# Substitutions in a minibinder against a clostridial acetyltransferase

The target was a GT family acetyltransferase from Clostridia.

Target sequence: MEYIIRPIRPQDAEGIAALRRMPGVMENTLGLPSCRVADSRAFIEGLGPNDHNFVAAAEDETVIGAAGLCVCSNPRMRHVGSVGIFVHTDWQGRGVGTALMETLLDLADNWLMLLRVELEVYADNERAIALYEKMGFQREGLRRMATVRRGRYIDEYSMARLRPGAWETEACR

Starting binder sequence: SRELLARLKARARELIERHLDDPDEVIMGFLRIVPSGEHYRVAVAVVDIPTGKPSLYYAYIDREEAER

Folding the sequences together gives this model.
């Protein structure tokens, strides 16, 4: 099964809204069943120069995943970015999340030269945590009762990744 | 192999052309091809003709089928 990853476009608003409303996506994100296409369009149209957003699309142009890297705008934090990823329920466990994260980390490491990339993940999302740890993220803290899901308060982990080799010497040539 | 590289570029072009913002976007060139799990990841430079703005598209092509 083949797909592409490309920059987000305003025309993706319908696909993004549908993705965010999927039960397997909503339960691990901040998505709501009331999410509207207009909300997604406004989000896409409001992206600025610090926002780097991509979609994964199948051969039939169905949006099967979305990812974003936002560089912190504070002048003392321009080495820091935050990331978020969600993948279509029917495509989960097939490497799309890995591919999206690879795209964001390549951008962060090699084009923006960020030192630190961070994310938040529900503490019971074992699959996502395993993926992030495999990709070099480490847990930095537990945010107790940080969100809600199905009438329960859910803890979140804060996780971050430092760019590989950033601390090794041998810089000046 | 040169034949594998040519097949990957051809398939990546085919996939990406379905997703281009026609007629405004065109493929400029192929930048990198690397293995990625069960796929080859093909990075392709795309340009928006009206603005001249470049961007990157990535095609994920089945390794097993491409290597056949």
């Amino acid at each position: 099964m083949e797909y592409i990853i490309r920059p987000i476009r305003p025309q993706d608003a319908e696909g993004i809204a549908a993705l965010r409303r999927m039960p397997g996506v909503m339960e691990n994100t901040l998505g709501l069943p009331s999410c509207r296409v207009a909300d997604s369009r406004a989000f896409i149209e409001g992206l600025g120069p610090n926002d780097h957003n991509f979609v994964a699309a199948a051969e039939d142009e169905t949006v099967i995943g979305a990812a974003g890297l936002c560089v912190c705008s504070n002048p003392r934090m321009r080495h820091v970015g935050s990331v978020g990823i969600f993948v279509h329920t029917d495509w989960q466990g097939r490497g799309v999340g890995t591919a999206l994260m690879e795209t964001l980390l390549d951008l962060a490491d090699n084009w923006l030269m960020l030192l630190r990339v961070e994310l938040e993940v529900y503490a019971d999302n074992e699959r996502a945590i395993a993926l992030y740890e495999k990709m070099g993220f480490q847990r930095e803290g537990l945010r107790r009762m940080a969100t809600v899901r199905r009438g329960r308060y859910i803890d979140e982990y804060s996780m971050a990744r430092l760019r590989p080799g950033a601390w090794e010497t041998e810089a000046c040539r | 192999s040169r034949e594998l590289l040519a097949r990957l570029k051809a398939r990546a072009r085919e996939l990406i052309e379905r997703h281009l913002d026609d007629p405004d976007e065109v493929i400029m060139g192929f930048l990198r091809i690397v293995p990625s799990g069960e796929h080859y990841r093909v990075a392709v430079a795309v340009v928006d003709i009206p603005t001249g703005k470049p961007s990157l598209y990535y095609a994920y092509i089945d390794r097993e089928e491409a290597e056949r």

All structures were computer models, and every effect on binding was predicted from them rather than measured.

## Trial 1: R11E/A59S

R11E/A59S was strongly disfavored by the calculation. Arg11, on the binder's first helix, had formed salt bridges with target Glu2 and Glu59, whereas Glu11 put a negative charge beside Glu2. In the binder's third strand, Ser59 only grazed target Tyr3 and Ile4, as alanine had, so charge reversal was the likelier cause.

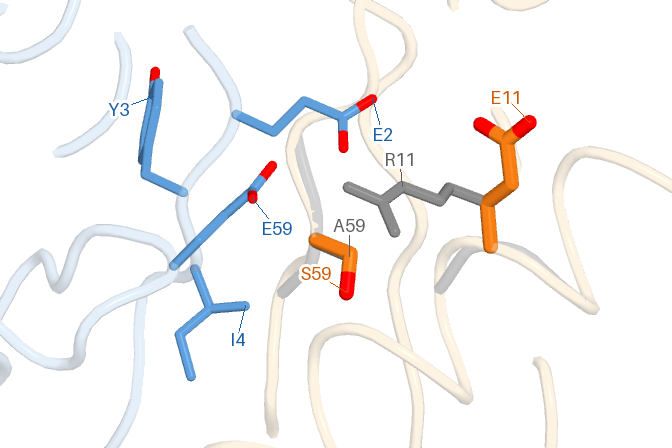
R11E/A59S near target Glu2, Tyr3, Ile4 and Glu59, with old side chains gray, new ones orange and target residues blue. Dashes in these pictures mark polar contacts in a single prediction; the description keeps to bonds found in a majority of the models.

## Trial 2: R18K/Y58W/A59I/Y60L

Predicted affinity decreased sharply with R18K/Y58W/A59I/Y60L. In the parent sequence, Tyr58 and Tyr60 made backbone hydrogen bonds with target Ile5 and Tyr3, pairing strand with strand, while Arg18 formed a salt bridge with target Glu59. The variant could not be placed reliably, so disturbed packing along the paired strands was only a possible explanation.

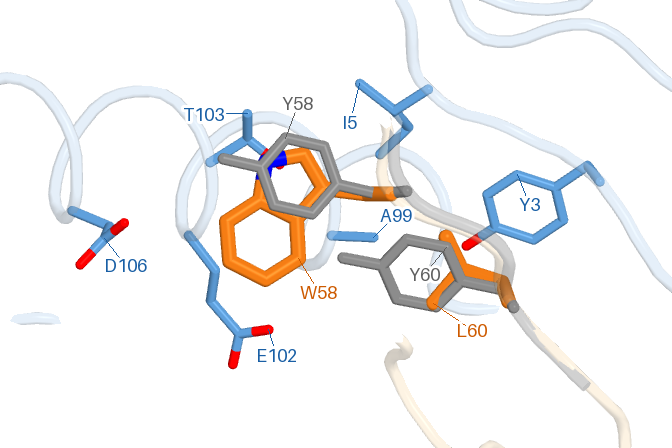
Y58W/Y60L with target Tyr3, Ile5, Ala99 and Thr103.

## Trial 3: R41E/Y57E/Y60F/I61M

R41E/Y57E/Y60F/I61M was far inferior by the score. Binder Tyr57 had lain against target Ile4, Arg6 and Pro7, and binder Arg41 near target Glu102. Losing an aromatic ring and bringing acids together could both have hurt, but no dependable model emerged to show this.

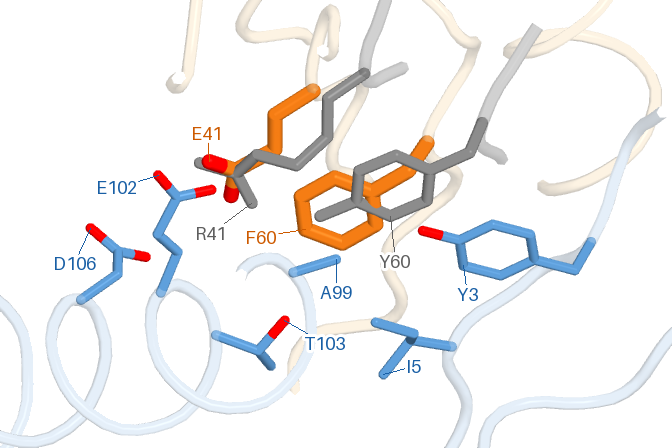
R41E/Y60F with target Tyr3, Ile5, Ala99 and Glu102.

## Trial 4: H19Q/D21A

The modelled interface improved with H19Q/D21A, which became the parent sequence. Like histidine, Gln19 in the binder's helix touched target Ile4 and Glu61 and hydrogen-bonded to the backbone of Ala58, although contact with target Ala57 disappeared. Binder loop residue 21 remained marginal, near target Arg9. The contacts did not explain the gain.

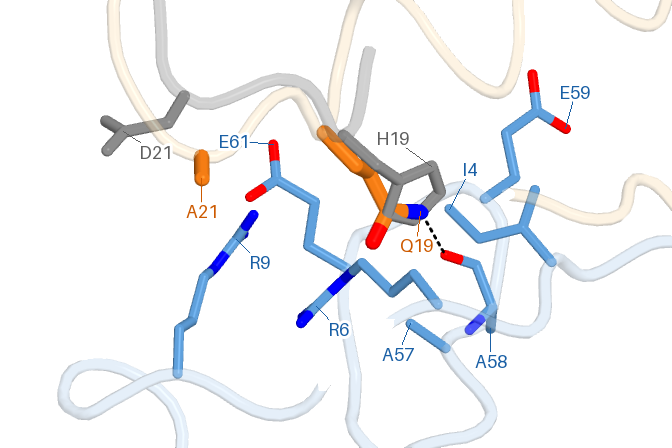
H19Q/D21A with target Ile4, Arg9, Ala57, Ala58 and Glu61.

## Trial 5: Y57F/Y60S

Y57F/Y60S was predicted to be very harmful. Binder Phe57 preserved the contacts with target Arg6 and Pro7. Ser60 kept the backbone pairing and added a hydrogen bond to target Tyr3, but no longer reached Ile5 or Ala99. New polar contacts, including a salt bridge from binder Arg41 to target Glu102, apparently could not replace that nonpolar packing.

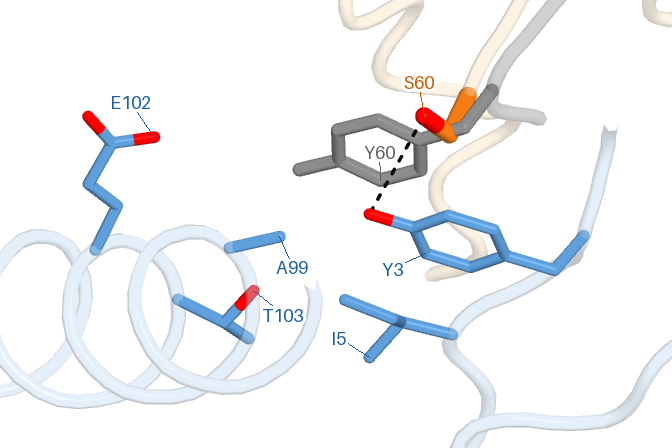
Y60S with target Tyr3, Ile5 and Ala99.

## Trial 6: R11T/I16L/I61S/D62P

The calculation heavily disfavored R11T/I16L/I61S/D62P and yielded no trustworthy arrangement. Binder Asp62 had hydrogen-bonded to target Met1 and, through its backbone, to Glu2. Proline lacks a backbone amide hydrogen and threonine lacks Arg11's charge, so either might have loosened the hold on the target's N-terminus.

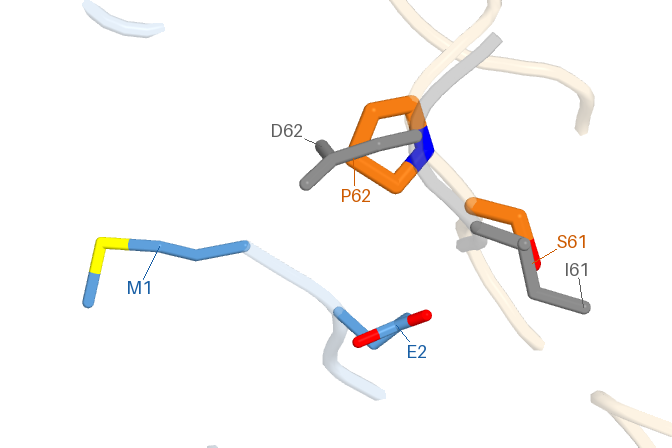
I61S/D62P with target Met1 and Glu2.

## Trial 7: L20E/S55V

With L20E/S55V, the modelled interface deteriorated. Binder Val55 settled against target Pro7, but Tyr57 lost its own contact there. Glu20 stayed peripheral in its binder loop, while neighboring Gln19 lost contacts with target Ala58 and Glu61. The new packing seemed to come at the expense of existing interactions.

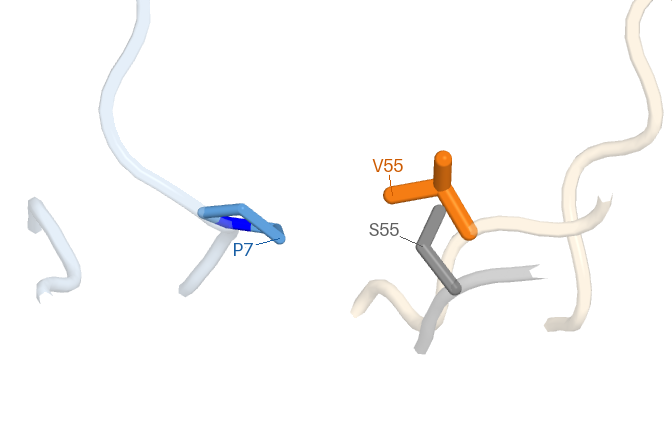
S55V with target Pro7.

## Trial 8: Q19F/H39L

Q19F/H39L greatly decreased predicted affinity. Binder Gln19 and second-strand His39 had hydrogen-bonded to the target backbone at Ala58 and Met1, respectively. Nonpolar side chains cannot make such bonds, a plausible reason for the loss, although the variant's placement was uncertain.

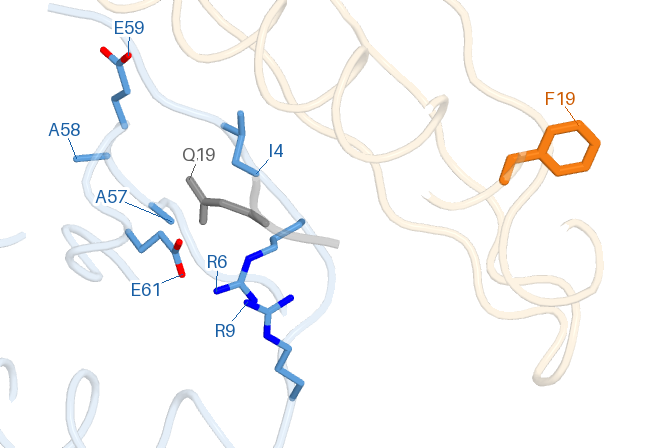
Q19F, overlaid on the parent's pose, with target Ile4, Arg9, Ala58 and Glu61.

## Trial 9: V34A/Y57W

V34A/Y57W was superior by the score and was carried forward. Binder Trp57 covered target Ile4 as well as Arg6 and Pro7, which the parent's tyrosine already touched. Ala34, in the binder's first strand, made no lasting target contact. The broader indole ring probably suited this patch, though the substitutions were not tested separately.

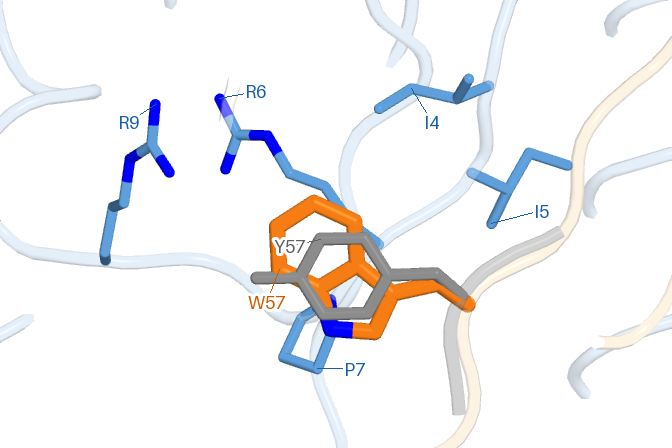
Y57W with target Ile4, Arg6 and Pro7.

## Trial 10: R18H/Q19E/R41Q/A59G

R18H/Q19E/R41Q/A59G was predicted to be harmful. Binder His18 exchanged a salt bridge with target Glu59 for a hydrogen bond with Glu61. Binder Glu19 gained salt bridges with target Arg6 and Arg9 but also sat near the acidic Glu61. That repulsion, or a flexible glycine within the binder's pairing strand, may have outweighed the gains.

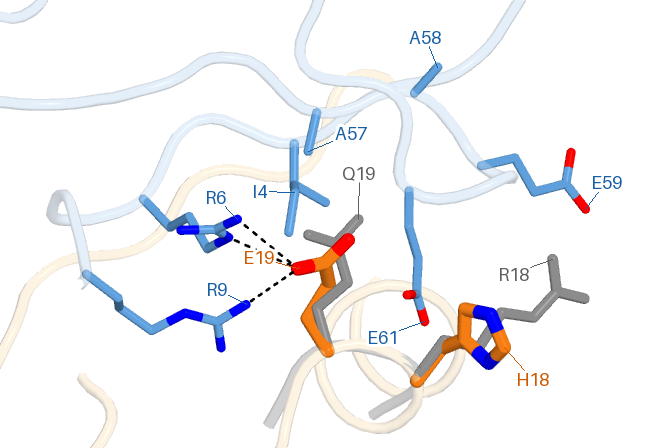
R18H/Q19E with target Arg6, Arg9, Glu59 and Glu61.

## Trial 11: R18P/E25Q/P54E/L56H

Predicted affinity increased with R18P/E25Q/P54E/L56H, and these substitutions entered the parent sequence. In the binder's third strand, His56 rested against target Trp111, a contact leucine had not made, and binder Ile16 now met target Ile4. These additions may have offset the salt bridge to target Glu59 that Pro18 gave up. Binder Gln25 and Glu54 had no persistent target contacts, but indirect contributions remained possible.

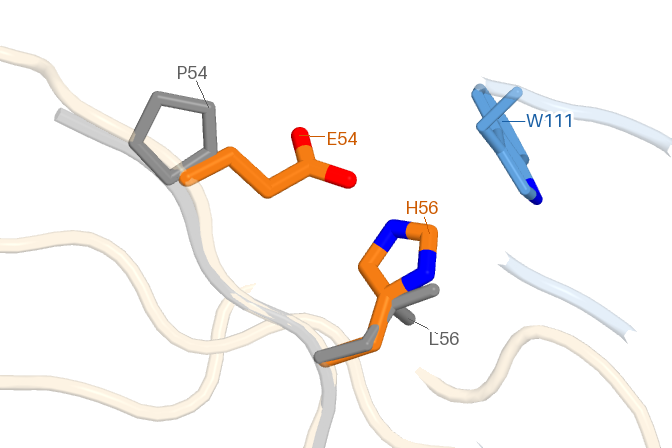
P54E/L56H with target Trp111.

## Trial 12: S55M/Y58F/A59F/Y60N

S55M/Y58F/A59F/Y60N scored as markedly inferior, with no convincing bound structure. Binder Tyr60 had nestled among target Tyr3, Ile5 and Ala99, a surface that small, polar asparagine would probably cover poorly. Bulky Phe59 might also have crowded the paired strands.

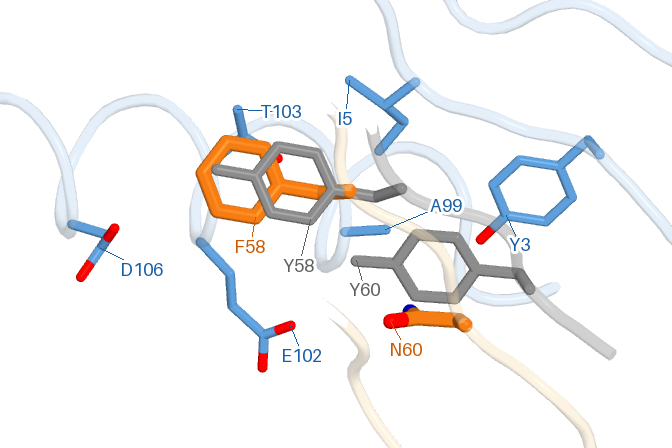
Y58F/Y60N with target Tyr3, Ile5, Ala99 and Thr103.

## Trial 13: H39F/Y60K

The modelled interface deteriorated severely with H39F/Y60K. Binder Lys60 retained the backbone pairing and touched target Tyr3 and Ala99, but lost Ile5. Binder Phe39 leaned on Tyr3 instead of hydrogen-bonding to target Met1, and Asp62 also released Met1. Both thinner packing and a looser target terminus probably mattered.

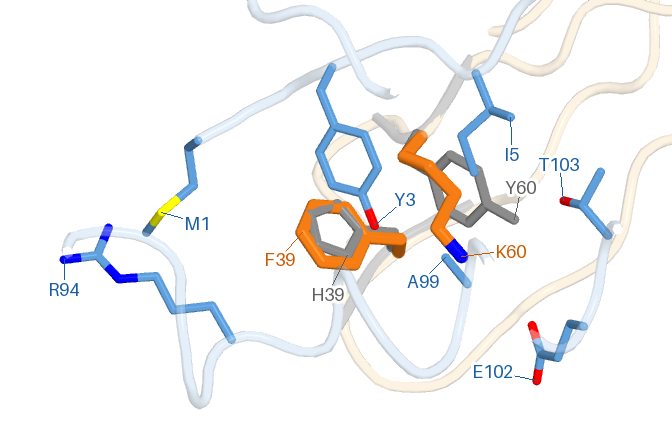
H39F/Y60K with target Met1, Tyr3, Ile5 and Ala99.

## Trial 14: R11D/S36Q/Y58R/A59G

R11D/S36Q/Y58R/A59G was predicted to be highly harmful. No reliable complex was obtained, leaving only the old contacts as clues. Binder Asp11 would have faced the acidic target Glu2 and Glu59, while Arg58 introduced charge where tyrosine had covered target Ile5 and Thr103.

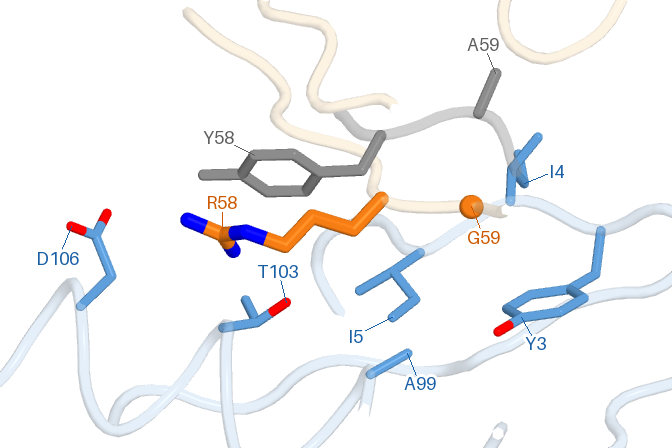
Y58R/A59G, overlaid on the parent's pose, with target Tyr3, Ile4, Ile5 and Thr103.

## Trial 15: I27P/I61V

The calculation disfavored I27P/I61V. Binder residue 27 had no stable target contact before or after, and Val61 merely brushed target Glu2, as isoleucine had. Binder Ile16 lost target Ile4, although Ser36 gained a hydrogen bond to target Glu102. These mixed shifts gave no clear explanation, but proline may have strained the binder's first strand.

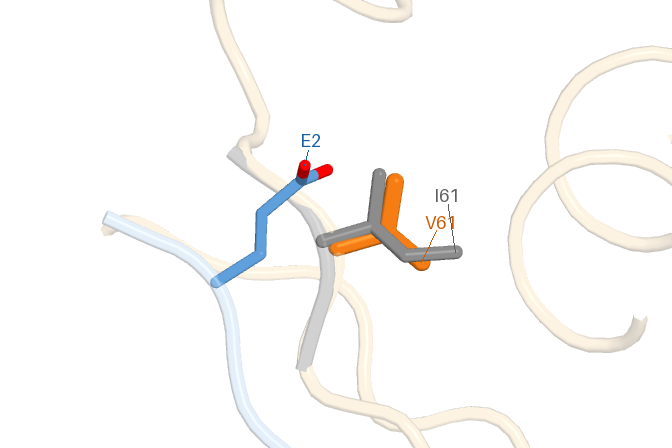
I61V with target Glu2.

## The resulting design: R18P/H19Q/D21A/E25Q/V34A/P54E/L56H/Y57W

The best design came from trial 11 and included the substitutions of trials 4 and 9. It was far superior to the start by the score, and its interface was modelled with confidence.

Final binder sequence: SRELLARLKARARELIEPQLADPDQVIMGFLRIAPSGEHYRVAVAVVDIPTGKESHWYAYIDREEAER

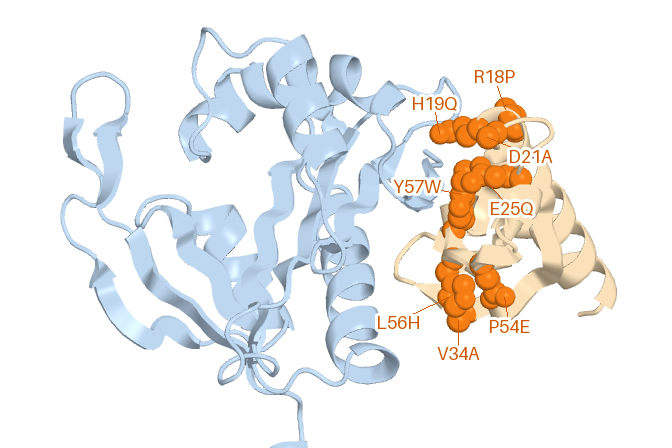
The final complex, with the target pale blue, the binder pale orange and side chains that differ from the start as orange spheres.

## What the predictions favored

The predictions favored a binder strand paired with target Tyr3 through Ile5 and lined with aromatic side chains: His56 against target Trp111, Trp57 over Ile4, Arg6 and Pro7, Tyr58 on Ile5 and Thr103, and Tyr60 among Tyr3, Ile5 and Ala99. Every variant that replaced Tyr58 or Tyr60 fared far worse, although each carried other substitutions too.

Around that strand, the preferred binder had a positive Arg11 beside target Glu2 and Glu59, nonpolar Ile16 on target Ile4, and neutral, polar Gln19 bonding to target Arg6 and Ala58. Binder His39 and Asp62 hydrogen-bonded to the backbone of target Met1.

The results argued against acids at binder position 11, nonpolar replacements at 19 and 39, and small or charged residues in place of the tyrosines. Extra salt bridges did not guarantee higher predicted affinity, whereas every favored variant preserved the aromatic packing and backbone pairing.